Fitting a minibinder to ribosomal protein uS19

The surface to be covered on uS19, a protein of the small ribosomal subunit, combines a short strand with neighboring helices and loops. It offers hydrophobic side chains, including leucines, valines and prolines, along with a glutamine and several glutamates.

The target sequence: MARSVWKGPFVELSLLRKAEDAQEASSNKPIKTWSRRSTILPQFVGLTFNVYNGHKFIPVSVSEEMVGHKLGEFAPTRTFPGHAADKKGKR

The starting design, an 89-residue minibinder: DDSSSKTKPLLKFKGEFPGGKLYVMILKKGKKYNVKIFLTIIKGDYVGVEVKDLNLNEKEVKKFLKKFKKALKKYAPYFKKYEYKEYKQ

The two are predicted to dock like this:
Amino acid sequence: MARSVWKGPFVELSLLRKAEDAQEASSNKPIKTWSRRSTILPQFVGLTFNVYNGHKFIPVSVSEEMVGHKLGEFAPTRTFPGHAADKKGKR
Amino acid sequence: DDSSSKTKPLLKFKGEFPGGKLYVMILKKGKKYNVKIFLTIIKGDYVGVEVKDLNLNEKEVKKFLKKFKKALKKYAPYFKKYEYKEYKQ
Repeated sequence: MARSVWKGPFVELSLLRKAEDAQEASSNKPIKTWSRRSTILPQFVGLTFNVYNGHKFIPVSVSEEMVGHKLGEFAPTRTFPGHAADKKGKR
Repeated sequence: DDSSSKTKPLLKFKGEFPGGKLYVMILKKGKKYNVKIFLTIIKGDYVGVEVKDLNLNEKEVKKFLKKFKKALKKYAPYFKKYEYKEYKQ
């Protein structure tokens, strides 16, 4: 069917519209989204997205180095907590 | 650590045309330059994105800038609107 034909990068139109509106309003309110597969566009830089990870929404603040990646890359699923070489003193 | 590879924007362009938008972004990271080009086209409930990602040295990015500025002068009347911002180094 025609909907499965596009396999390249994309962004959901509703997400793009929300990001554009936030930029015009100079809003710093996070944008709630389930769209883990949407590509981060240059105009998203400076915005914060609350991205669903399967359990909860993770705040993702977009910087220039993130452009071209997918939003979901920065909202990981549940991971093993507490392992950090710099913070071995966990109680 | 306090590494030498801090990323800094050098140029951002956004041009709107019927049916889509063109984005160009040039970033400096150390002695290398990254050029990202995004062409977006509305496809119903989503927007298709075509991406070109180039890693260039200083000579190459200066050549790209000359070509881009020349093309922008030629094609500027075809954008409904556009924004062009150059950053200091």

None of these binders has been made or tested, so every structure and binding effect is a prediction. Each round edits the working design, the best one so far. Edits always refer to the binder, and target residues are marked as such.

Round 1. Q: The starting design has no reliable modelled position on the target, so its contacts are unknown. What comes of T7K in a loop, F38A in strand 3 and Y46L in strand 4? A: The variant ranks lower and is set aside. It has no reliable position either, so contacts cannot explain the drop.

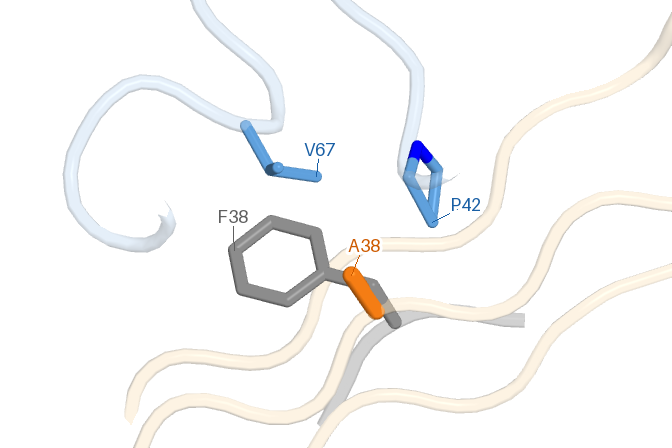
F38A near target P42 and V67, with the old binder laid onto the new pose, the old side chain gray, the new one orange and target residues blue. These views use one predicted model apiece and draw its polar contacts as dashes; the text follows the consensus of the predictions, so the two can differ.

Round 2. Q: V49, in strand 4, has no assignable partners. What does the extra carbon of V49I do? A: The predicted effect is negative, and valine stays. The binder's placement remains uncertain, leaving no structural reason to offer.

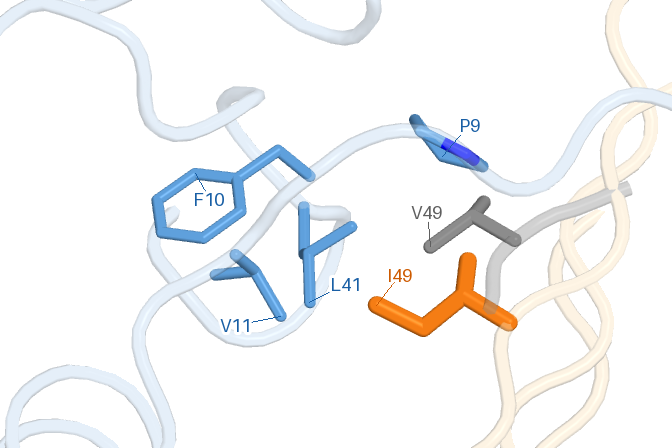
V49I beside target P9, F10, V11 and L41.

Round 3. Q: K12L replaces a charged strand 1 side chain, also without known partners, with a hydrophobic one. How does it fare? A: This variant is expected to be a weaker binder and is dropped. With no dependable interface to inspect, the cause is unclear.

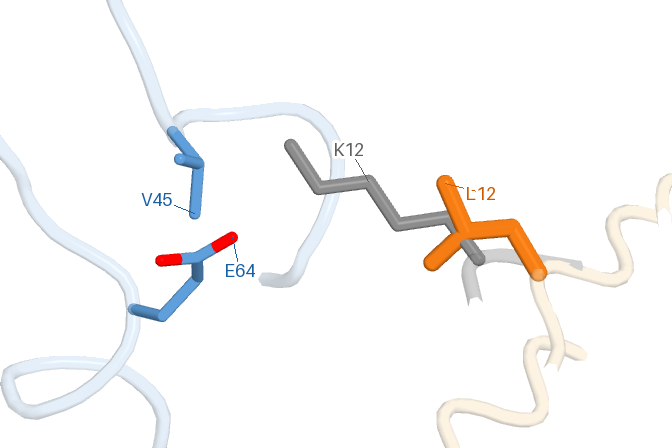
K12L shown with target V45 and E64.

Round 4. Q: P9 in strand 1 and V47 and V51 in strand 4 likewise have no established contacts. What follows from P9S, V47A and V51M together? A: They are predicted to boost binding greatly, and all three enter the working design. A defined interface appears: S9 hydrogen-bonds to target E64, A47 forms a backbone hydrogen bond with target V11, and M51 grazes target G68. Strand 4 seems to pair with the target's strand, perhaps helped by the smaller alanine, but no single edit can take the credit.

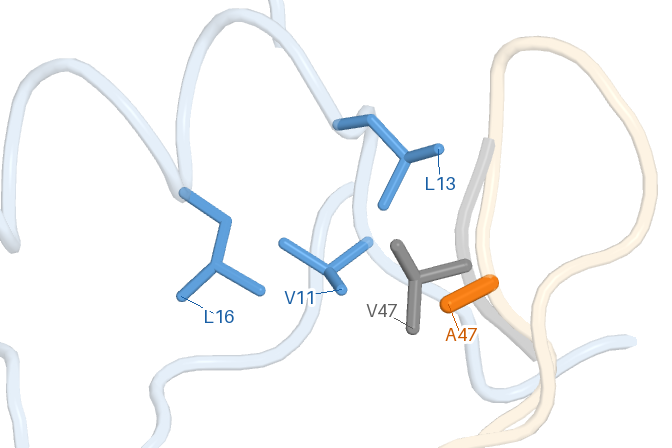
V47A among target V11, L13 and L16.

Round 5. Q: V49 now makes a backbone hydrogen bond with target P9 and rests against target P9, F10, V11, T39 and L41. What happens with V49L? A: The variant ranks far lower, so valine is retained. The binder no longer has a settled position. Leucine branches farther from the backbone than valine does, which may suit both the strand and this hydrophobic patch less well.

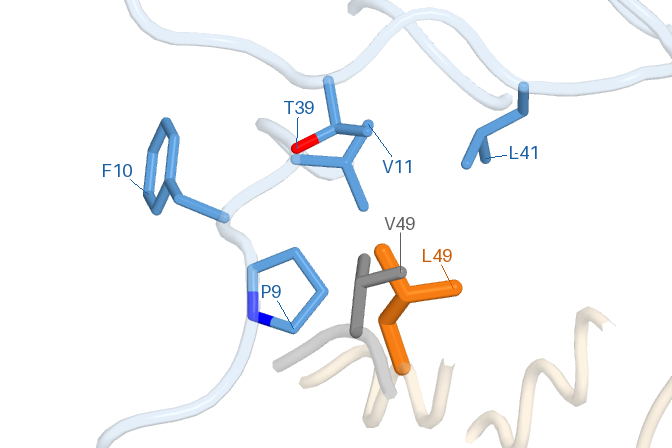
V49L with target P9, F10, V11, T39 and L41.

Round 6. Q: T40, in strand 3, only brushes target L41. How does T40Y change things? A: It is predicted to destabilize the complex severely and is not kept. No trustworthy contacts remain to examine, though a plausible reading is that the large, rigid ring does not fit the available space.

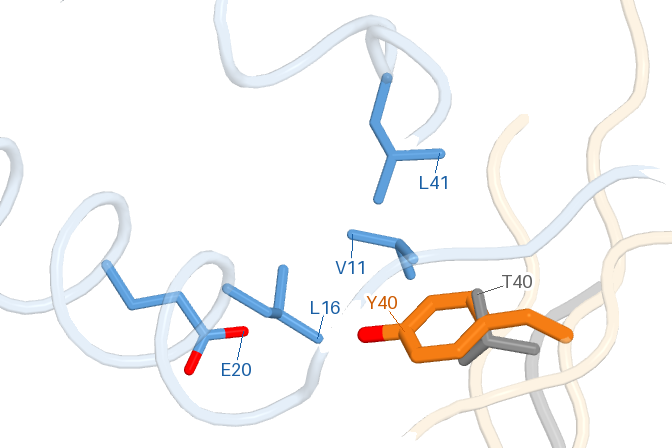
T40Y near target V11, L16, E20 and L41.

Round 7. Q: K36 in strand 3 leans on target V67, while K8 in strand 1 and E50 in strand 4 have no lasting target partners. What do K8E, K36T and E50F do? A: The predicted effect is strongly negative, and the set is discarded. The docking becomes uncertain. Threonine may be too short to reach target V67, but all three edits also alter charge, and their effects cannot be separated.

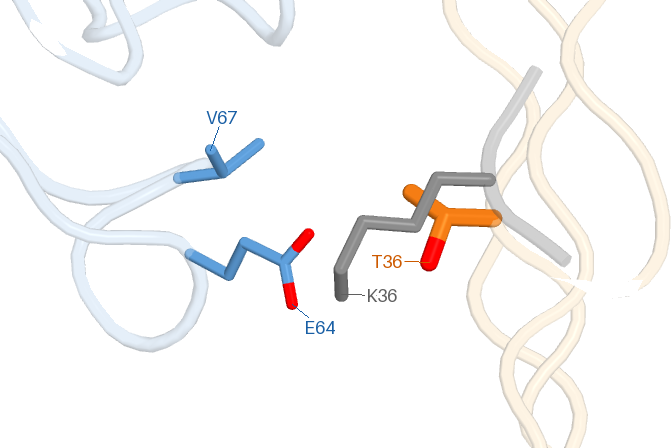
K36T alongside target E64 and V67.

Round 8. Q: K6 sits in a loop and makes no consistent contact with the target. Where does K6R rank? A: About level with the working design, which keeps its lysine. Arginine finds no regular partner either, and binder V49 loses its contact with target T39. Keeping the same charge at an unengaged position probably changes little.

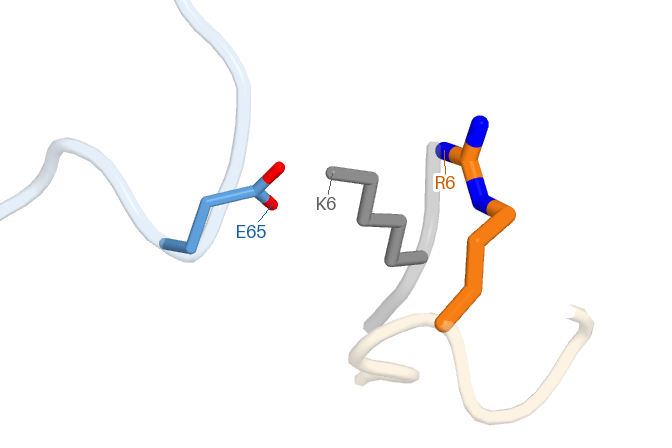
K6R shown with target E65.

Round 9. Q: Y46, in strand 4, lies against target F10. What is the effect of Y46Q? A: The variant is expected to be a much weaker binder, so tyrosine stays. The model can no longer place the binder reliably. A flexible, polar glutamine is probably a poor substitute for a broad aromatic face against the target's phenylalanine.

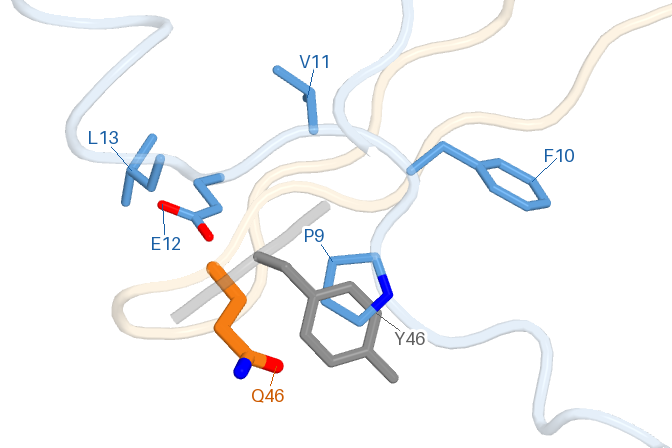
Y46Q beside target P9, F10, V11, E12 and L13.

Round 10. Q: M25 in strand 2 touches target P42 and V67, whereas loop residue K6 and strand 1 residue K12 have no regular partners. How do K6S, K12N and M25L fare? A: Together they are predicted to diminish binding, and none is adopted. None of the new side chains holds a target contact. Leucine may lack methionine's reach toward the hydrophobic patch, although losing two lysines could also matter.

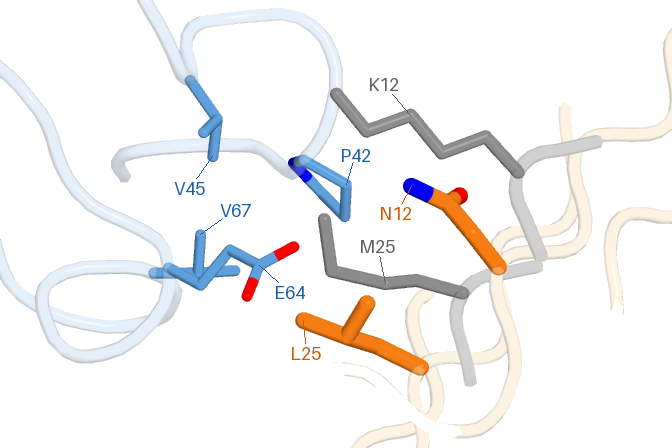
M25L and K12N with target P42, V45, E64 and V67.

Round 11. Q: V49 still sits against target P9, F10, V11, T39 and L41. What does V49I do in the present working design? A: It is predicted to stabilize the complex and is carried forward. I49 keeps the backbone bond to target P9 and all those packing partners except L41, while binder T7 gains a contact with target E65. Unlike leucine, isoleucine adds bulk while preserving valine's strand-friendly branching. The same edit ranks lower in round 2, so its value apparently depends on the background supplied by round 4.

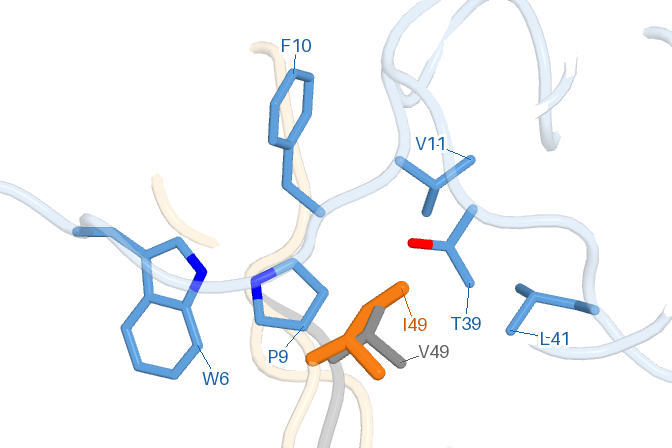
V49I among target W6, P9, F10, V11, T39 and L41.

Round 12. Q: T40 has only a glancing contact with target L41. What comes of T40L? A: The predicted effect is positive, and L40 joins the working design. It now rests against target L41. Elsewhere, binder K14 gains a hydrogen bond to target Q43, and binder K21 meets target L16. Leucine probably reaches this hydrophobic neighbor better than threonine, without the rigid bulk of tyrosine.

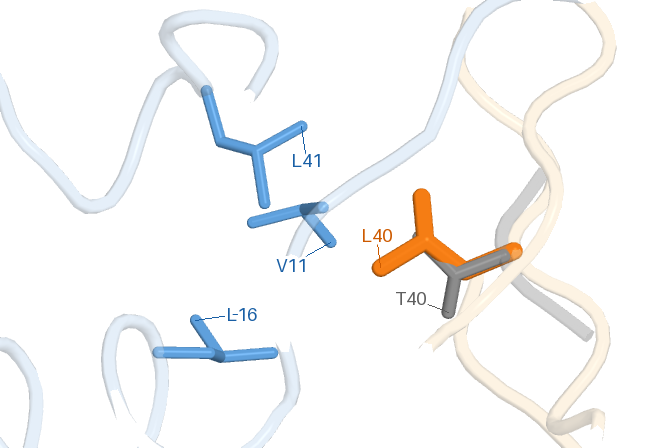
T40L near target V11, L16 and L41.

Round 13. Q: In strand 2, Y23 covers target L41, P42 and Q43 and hydrogen-bonds to that glutamine, while L27 touches target E64. I49 contacts target P9, F10, V11 and T39. What follows from Y23L, L27R and I49L? A: The variant ranks far lower and is dropped. L23 loses target P42 and the hydrogen bond, L49 trades target V11 for L41, and R27 adds a salt bridge to target E64. Binder T7 and K14 also lose their polar links to the target. The new salt bridge apparently cannot offset these losses. Round 5 makes I49L a suspect, though not the only one.

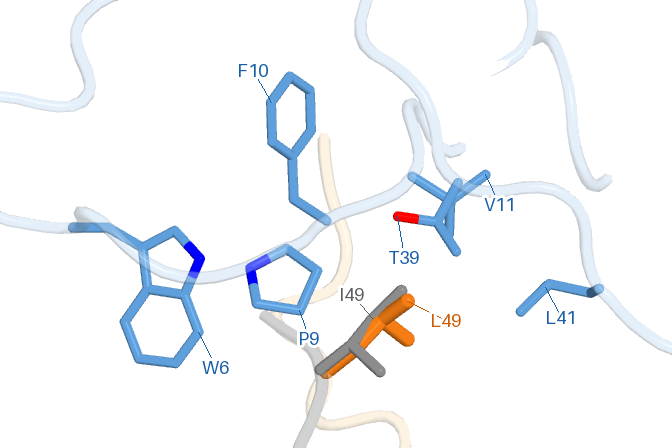
I49L with target W6, P9, F10, V11, T39 and L41.

Round 14. Q: E50, in strand 4, just skims target W6. What happens when E50D shortens it? A: Predicted binding is essentially unchanged, and glutamate stays. Aspartate keeps the charge but has no persistent target contact, suggesting that the light touch on the tryptophan contributes little.

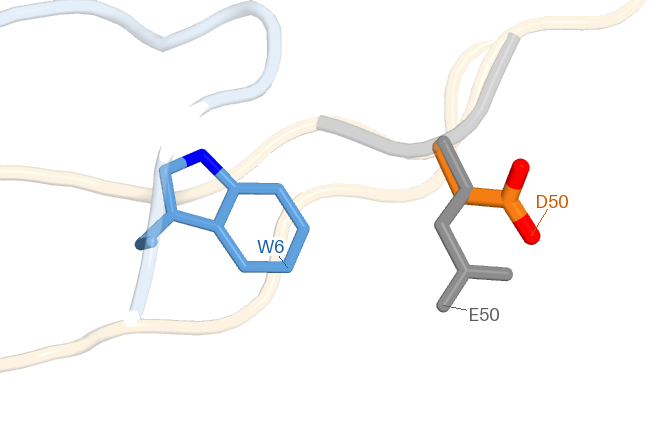
E50D shown with target W6.

Round 15. Q: Y46 now lies against both target W6 and F10. How does Y46F, which removes its hydroxyl, compare? A: The two rank about the same, and the working design keeps tyrosine. F46 holds both contacts. Taken with round 9, this suggests that the aromatic ring matters and the hydroxyl is dispensable.

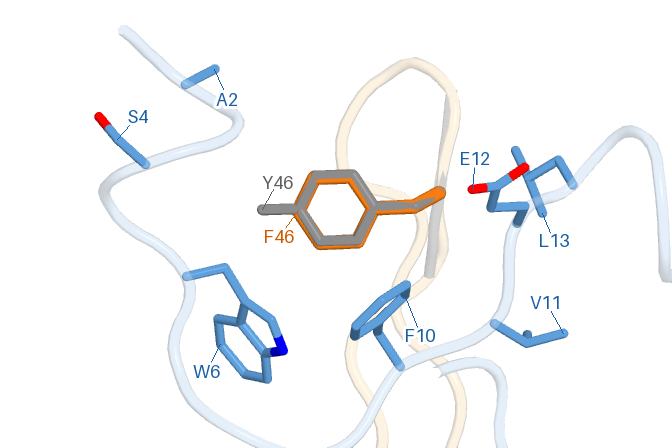
Y46F amid target residues including W6, F10, V11 and L13.

Round 16. Q: Loop residue T7 touches and hydrogen-bonds to target E65, Y23 covers target L41, P42 and Q43, and E50 grazes target W6. What do T7R, Y23V and E50M do together? A: They are predicted to diminish binding sharply and are left behind. The binder's placement becomes unreliable. Valine can supply neither tyrosine's reach nor its side-chain hydrogen bond, a plausible cause, but position 23 is not tested alone here or in round 13.

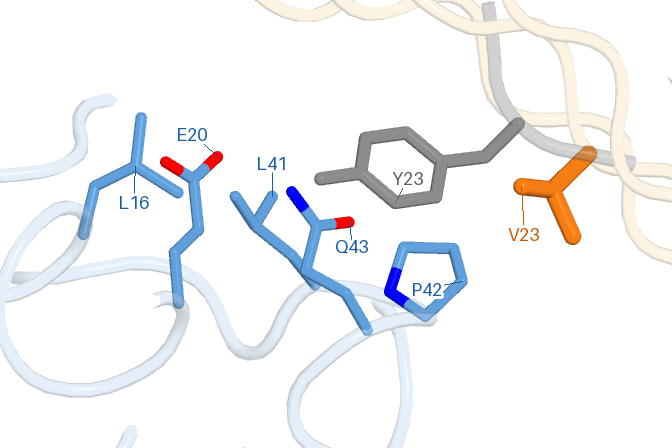
Y23V near target L16, E20, L41, P42 and Q43.

Round 17. Q: L27, in strand 2, rests on target E64. What is the result of placing a polar ring there with L27H? A: The variant is expected to be a weaker binder, so leucine remains. H27 keeps the contact and adds a hydrogen bond to target E64, which also gains a salt bridge from binder K12. However, three links disappear: S9 to target E64, T7 to target E65 and K14 to target E20. The new bonds seem to come at the expense of a more favorable polar network.

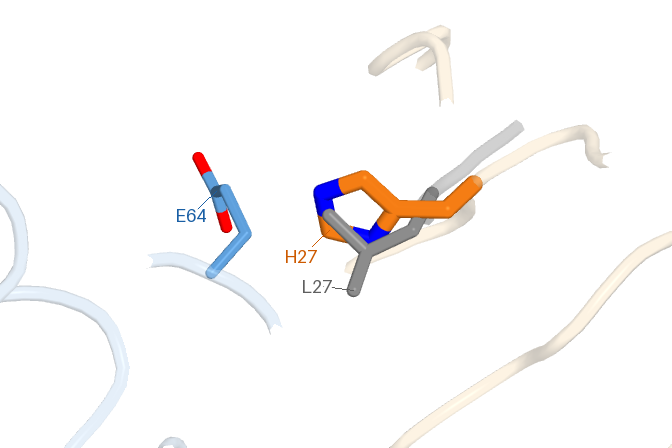
L27H beside target E64.

Round 18. Q: K21 in strand 2 lies along target L16 and forms a salt bridge with target E20, while L27 meets target E64 and L40 meets target L41. How do K21M, L27F and L40F fare? A: The trio is predicted to destabilize the complex greatly and is not kept. No dependable docking survives. Methionine cannot form the salt bridge, and a ring at position 40 echoes round 6, but any of the three edits could contribute.

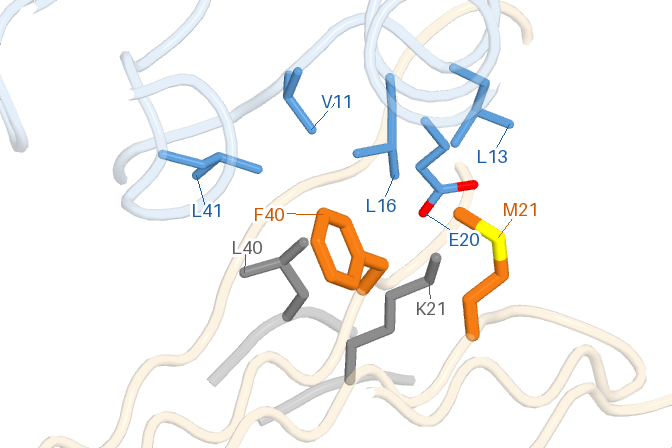
L40F and K21M with target V11, L13, L16, E20 and L41.

Round 19. Q: I42 in strand 3 touches target L13. In strand 4, A47 bonds to the backbone of target V11, and M51 sits on target P9. What comes of I42W, A47I and M51Y? A: The variant ranks far lower, leaving the working design as it is. Its position on the target is unresolved. All three side chains grow, so crowding around the paired strands is a reasonable guess, with no one edit singled out.

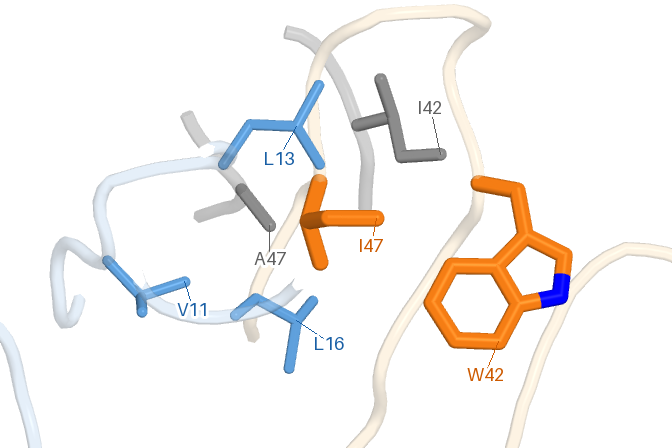
A47I and I42W near target V11, L13 and L16.

The best design overall is the one from round 12, which carries P9S, T40L, V47A, V49I and V51M and ranks far higher than the start.

Its sequence: DDSSSKTKSLLKFKGEFPGGKLYVMILKKGKKYNVKIFLLIIKGDYAGIEMKDLNLNEKEVKKFLKKFKKALKKYAPYFKKYEYKEYKQ

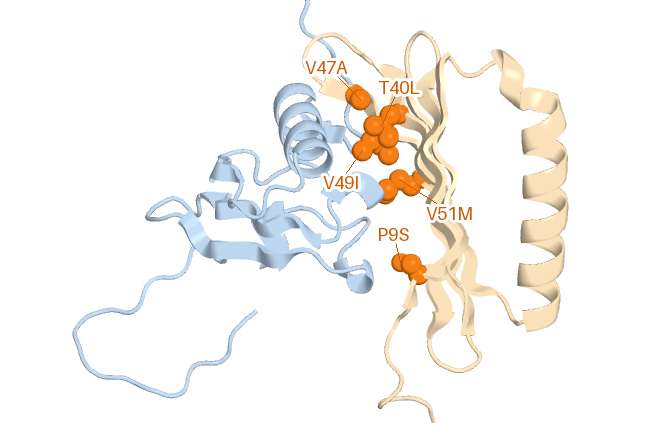
The whole final complex, with the target pale blue, the binder pale orange and side chains that differ from the start as orange spheres.

So what does uS19 want from a binder? The predictions favor a strand laid alongside the target's own, with binder D45, A47 and I49 making backbone hydrogen bonds to target L13, V11 and P9, respectively. Single edits give the clearest side-chain preferences. Position 46 favors an aromatic ring, tyrosine or phenylalanine, against target W6 and F10. Position 40 favors leucine against target L41. Position 49 favors branching next to the backbone, with isoleucine ahead of valine once S9, A47 and M51 are present.

Around that core, the favored model sets binder Y23, M25 and F38 on the hydrophobic patch of target L41, P42 and V67. Binder K14 and K21 pair with target E20, while the small hydroxyl-bearing T7 and S9 bond to target E65 and E64. These preferences are less certain, because they rest on modelled contacts and combined edits. Binder positions 6 and 50 tolerate the charge-preserving swaps tried.

The predictions argue against leucine at 49, glutamine at 46, tyrosine and possibly other rings at 40, and enlarging 42, 47 and 51 together. They also prefer leucine to histidine at 27, a reminder to judge any added hydrogen bond by what happens across the rest of the interface.